A minibinder for the PA14 domain of an alpha-agarase

A tyrosine sits on a strand of the PA14 domain of alpha-agarase from Thalassotalea agarivorans, offering a partner an aromatic ring, a hydroxyl group and a stretch of backbone. The surface around it is the target for an 85-residue minibinder. Every structure and every change in binding described here is computed, not measured.

Target sequence: SSQEGGGTDPDTPQPGLLYGELAGAMNVSDTNPNWERTTDLLQTEDSVKGNTTEVYTGFIYDADGHISFYEHIDDSVRLYIDGVLVLSNDSWEASSQTTDLNLTPGTHEIELRIGNADGGSGAVDGIGFGIDVDGGTNFVHPST

Starting binder: MKEELKEFIKKYGKKFIFFGIPSPESVEEFAEVVMELIEEDEENRENYILMLESLLKILSKKLNADFNFTVDSSGPSFSWRRRKQ

That tyrosine is the target's Tyr61. At the start, the binder's first strand makes backbone hydrogen bonds with it and with target Gly16 and Phe59. The first two binder helices rest near target Pro13, and the third runs from Tyr61 across Thr107 to Glu109. Each variant is made from the working design, the best so far, and compared with it.

The first variant changes binder lysine 11 to arginine, lysine 14 to leucine and isoleucine 21 to methionine, and is predicted to bind better. Leu14 packs against target Tyr61, which the lysine only grazed, while Arg11 and Met21 make no lasting contact. Leucine plausibly suits the aromatic ring, but the whole binder also shifts and its strand pairing changes, so the credit cannot be assigned. All three substitutions carry forward.

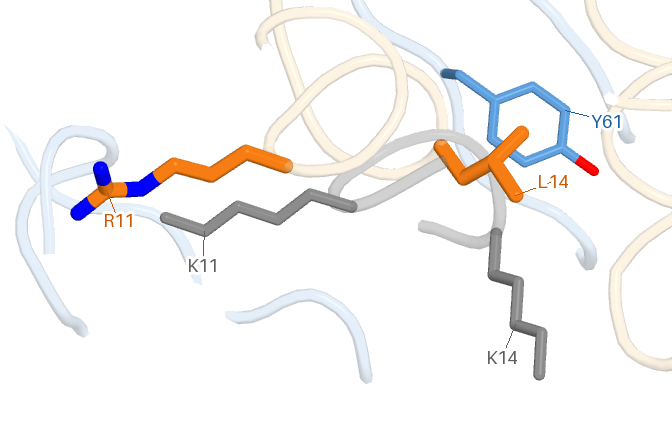
Lysine 14 to leucine and lysine 11 to arginine with target Tyr61, showing old side chains in gray, new ones in orange and the target's residues in blue. In every panel, a dashed line is a polar contact in that particular model; the text goes by what most predictions agree on, which may be fewer bonds.

With phenylalanine 19 to serine and proline 22 to lysine, predicted binding is slightly improved. Phe19 was by now only brushing the target, whereas Ser19 pairs its backbone with target Gln14 and Gly16 and lies against Leu17. Lys22 gains a backbone hydrogen bond to target Asp11. The binder shifts again, perhaps because a small residue at 19 lets the strand settle closer. Both substitutions are kept.

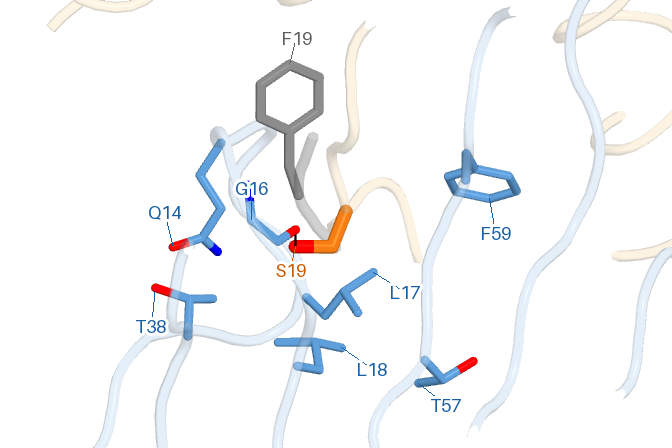
Phenylalanine 19 to serine, with target Gln14, Gly16 and Leu17.

Changing lysine 15 to asparagine, serine 19 to alanine and methionine 21 to leucine leaves predicted binding about the same. Asn15 still meets target Val133, and Leu21 still covers target Pro13 and Phe59. Ala19 keeps the backbone pairing without serine's side-chain hydrogen bond, suggesting that smallness matters more than the hydroxyl. The working design stands.

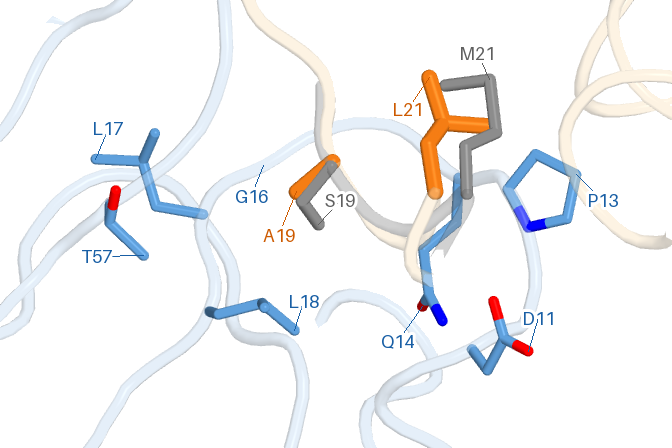
Serine 19 to alanine and methionine 21 to leucine, near target Pro13, Gln14, Gly16 and Leu17.

Next come glutamate 4 to lysine and lysine 15 to phenylalanine, and computed binding goes up. Lys15 packed only against target Val133, but Phe15 also reaches Asp62, Ile67 and Ile131. A ring on this largely hydrophobic patch is the likelier explanation, since position 4 has no stable contact before or after, though its charge reversal could contribute. Both join the working design.

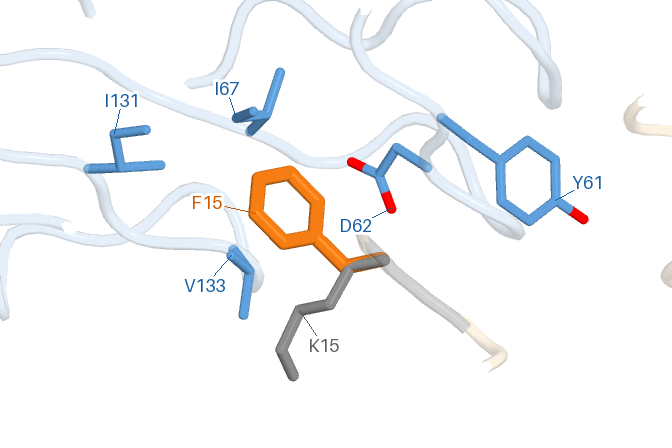
Lysine 15 to phenylalanine, with target Asp62, Ile67, Ile131 and Val133.

After leucine 14 to lysine and lysine 22 to leucine, predicted binding is essentially unchanged. Position 14 now hydrogen-bonds to target Ala63, and position 22 to Asp11, through backbone atoms that either side chain leaves available. That may explain their tolerance. Leu22 adds a contact with target Leu18, but neither substitution is adopted.

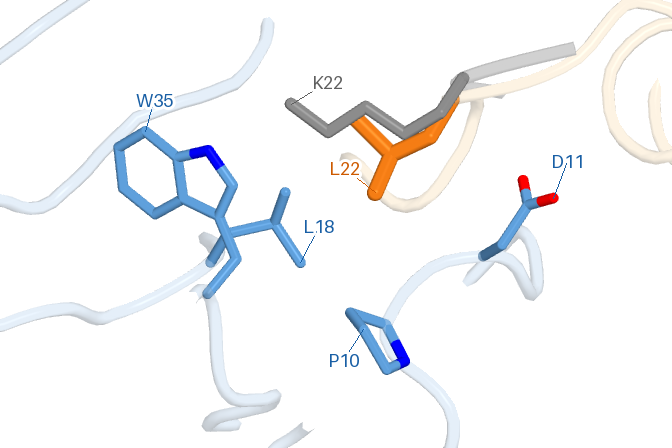
Lysine 22 to leucine, beside target Pro10, Asp11, Leu18 and Trp35.

A variant with glycine 20 to histidine, serine 26 to tyrosine and serine 54 to threonine is predicted to bind worse. Thr54 preserves serine's hydrogen bonds to target Thr107, but Tyr26 loses those to Asp11. His20 puts a ring against target Leu18 and Phe59, where glycine took almost no room. Either the lost bonds or the added bulk could be responsible.

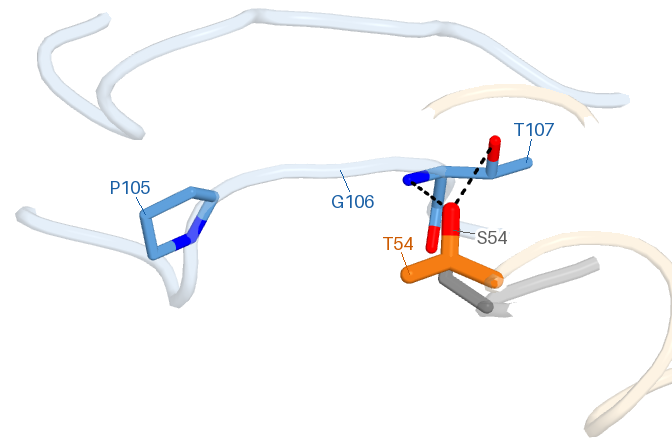
Serine 54 to threonine, with target Pro105, Gly106 and Thr107.

Glutamate 29 to serine, paired with asparagine 47 to glutamate, sends computed binding down. Asn47 packed against target Tyr61 and hydrogen-bonded to it through both backbone and side chain, while Glu47 retains only the side-chain bond. Ser29 gives up a faint contact with target Pro13. The looser hold on the tyrosine seems the more probable cause.

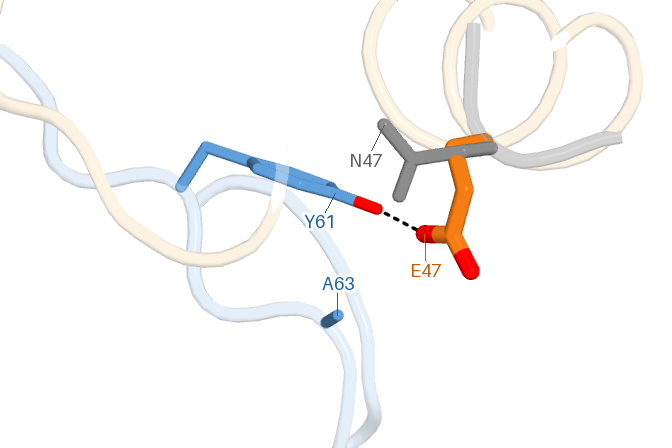
Asparagine 47 to glutamate, near target Tyr61 and Ala63.

When serine 19 to asparagine, serine 26 to tyrosine and isoleucine 58 to aspartate are combined, predicted binding is greatly reduced. The binder cannot be placed reliably, so there are no new contacts to interpret. Ile58 had rested on target Thr107, His108 and Glu109, and an aspartate there might both lose that packing and repel the glutamate.

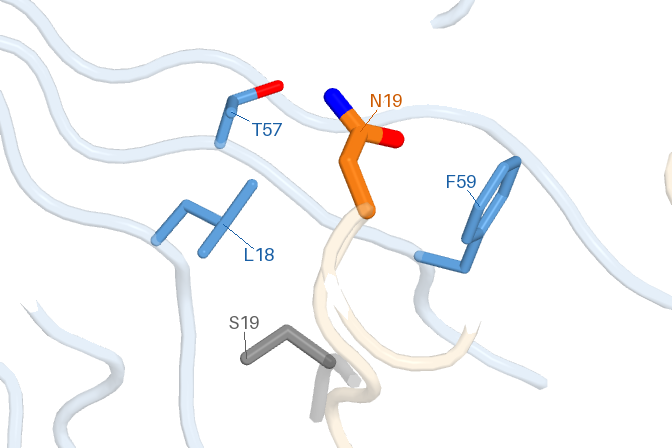
Serine 19 to asparagine, with the old binder overlaid on the new pose beside target Leu18, Thr57 and Phe59.

With phenylalanine 16 to tyrosine and serine 19 to proline, the design is predicted to bind worse. Pro19 touches target Gly16 through Leu18 but loses the pairing with Gln14 and Gly16, consistent with proline having no backbone NH to donate. Tyr16 pairs with target Ile60 instead of Tyr61, which suggests the strand has slipped.

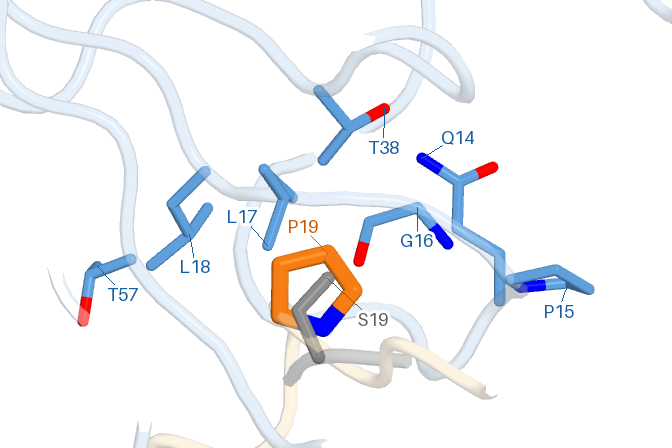
Serine 19 to proline, along target Gln14 through Leu18.

For leucine 14 to asparagine, glycine 20 to lysine and isoleucine 58 to leucine, computed binding goes down sharply. Asn14 keeps the contacts with target Ala63. Leu58 trades target Thr107 and Glu109 for Phe59. Lys20 presses against target Leu18, Thr57 and Phe59 while its neighbor Ser19 loses contacts, as though a side chain at 20 pries the strand away.

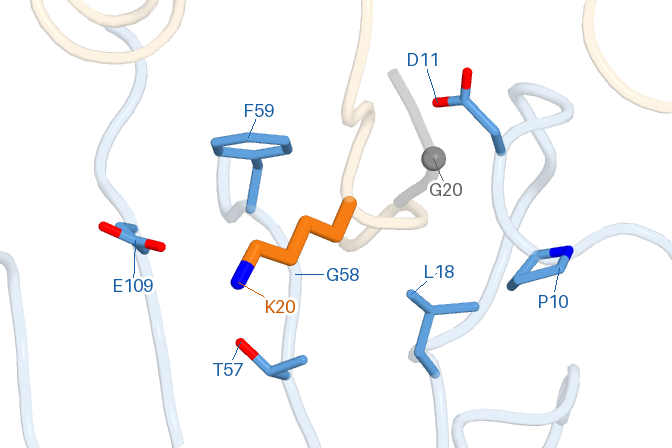
Glycine 20 to lysine, among target Leu18, Thr57 and Phe59.

Phenylalanine 8 to valine, glycine 20 to leucine and leucine 50 to alanine give a variant predicted to bind far worse. Val8 still reaches target Pro15, but Ala50 loses leucine's packing against Tyr61, Pro105 and Gly106. Leu20 lodges against target Leu18 and Phe59, as histidine and lysine did. Such different side chains all appearing in poorer variants points to size at 20, although none is tested alone.

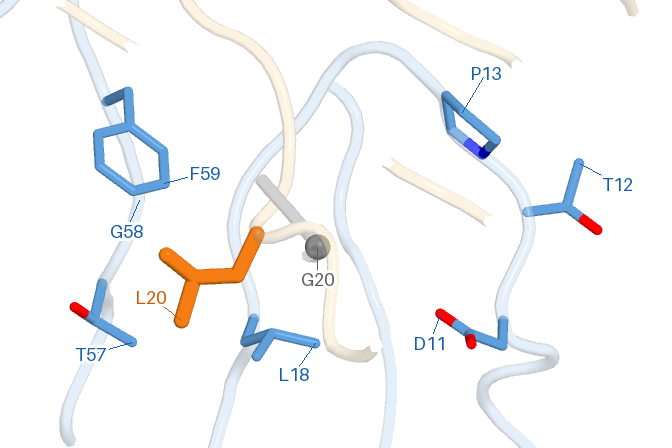
Glycine 20 to leucine, with target Leu18, Gly58 and Phe59.

Changing serine 19 to phenylalanine and lysine 62 to arginine reduces predicted binding. Phe19 spreads over more of the target, including Leu18 and Thr38, but forfeits the backbone bonds to Gln14 and Gly16. Arg62 keeps the salt bridge to target Glu109 without lysine's packing. Extra surface contact seems a poor exchange for strand pairing.

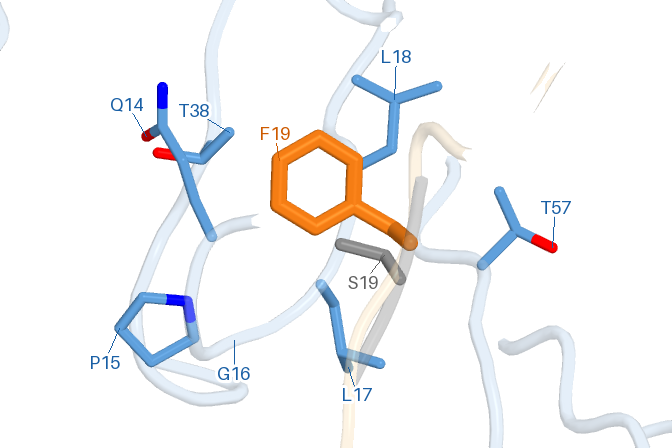
Serine 19 to phenylalanine, near target Gln14, Gly16, Leu18 and Thr38.

Another variant carries phenylalanine 16 to tyrosine, isoleucine 17 to glutamine and isoleucine 58 to serine, and its computed binding goes down. Gln17 finds hydrogen bonds to target Asp40 and Leu41 but leaves Ile60. Tyr16 holds target Tyr61 by backbone alone, and Ser58 merely skims Glu109. The new polar bonds apparently do not repay the lost packing.

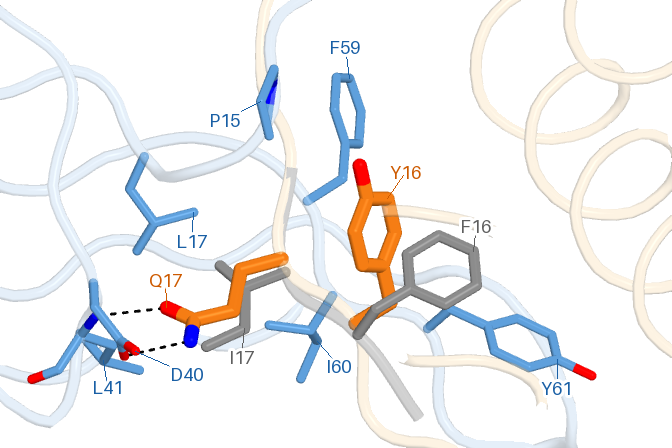
Isoleucine 17 to glutamine and phenylalanine 16 to tyrosine, with target Asp40, Leu41, Ile60 and Tyr61.

With phenylalanine 18 to tryptophan and leucine 50 to valine, predicted binding is reduced. Trp18 keeps target Phe59 and Thr107 and extends to Ile60 and Tyr61. The shorter Val50 no longer reaches that tyrosine, and binder Asn47 loses contacts with it too. Either substitution may disturb the fit around the ring.

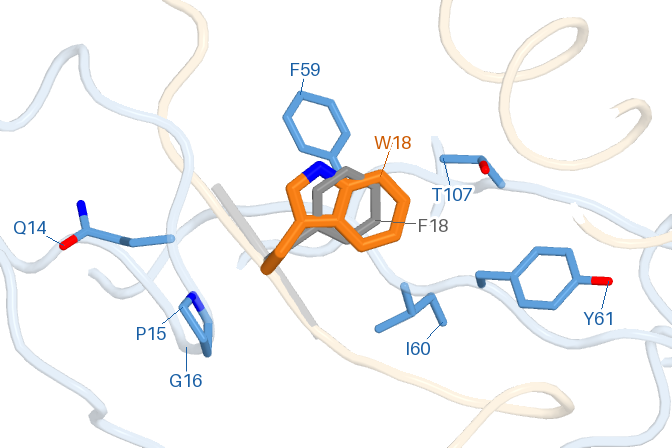
Phenylalanine 18 to tryptophan, beside target Phe59, Ile60, Tyr61 and Thr107.

Glycine 13 to phenylalanine, leucine 50 to histidine and isoleucine 58 to asparagine together bring a large drop in computed binding. Phe13, like the glycine, hardly meets target Tyr61, and His50 keeps only glancing contact with it. Asn58 hydrogen-bonds to the backbone of target Thr107 but leaves His108 and Glu109. The third helix probably misses its hydrophobic side chains.

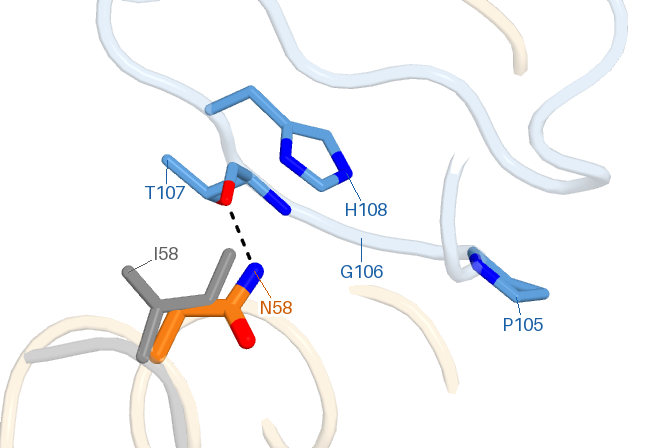
Isoleucine 58 to asparagine, with the old binder overlaid on the new pose near target Pro105 through His108.

The best design overall is the fourth variant, which has a confidently modelled interface and is predicted to bind far better than the start. It carries Lys4, Arg11, Leu14, Phe15, Ser19, Met21 and Lys22.

Final binder: MKEKLKEFIKRYGLFFIFSGMKSPESVEEFAEVVMELIEEDEENRENYILMLESLLKILSKKLNADFNFTVDSSGPSFSWRRRKQ

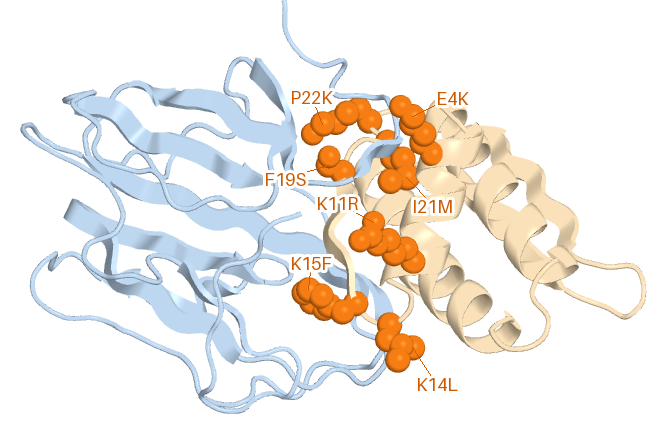
The final complex, with the target in pale blue, the binder in pale orange and side chains that differ from the start as orange spheres.

The predictions favor a binder whose residues 14 to 19 pair through their backbone with target Gln14 and Gly16 on one side and Phe59, Tyr61 and Ala63 on the other. Along that stretch they favor phenylalanine at 15 for the target's Ile67, Ile131 and Val133 patch, hydrophobic Phe16, Ile17 and Phe18, and serine or alanine at 19, followed by glycine at 20. On the third helix, binder Asn47 and Leu50 hold target Tyr61, Ser54 hydrogen-bonds to target Thr107, Ile58 packs just beyond, and Lys62 meets the charge of target Glu109. Binder serines at 23 and 26 supply hydrogen bonds to target Asp11.

Binder positions 14 and 22 look tolerant. The things to avoid, inferred from substitutions made in groups, are bulk at 19 or 20, proline at 19, shorter or polar replacements at 50 and 58, and new contacts gained at the cost of backbone pairing.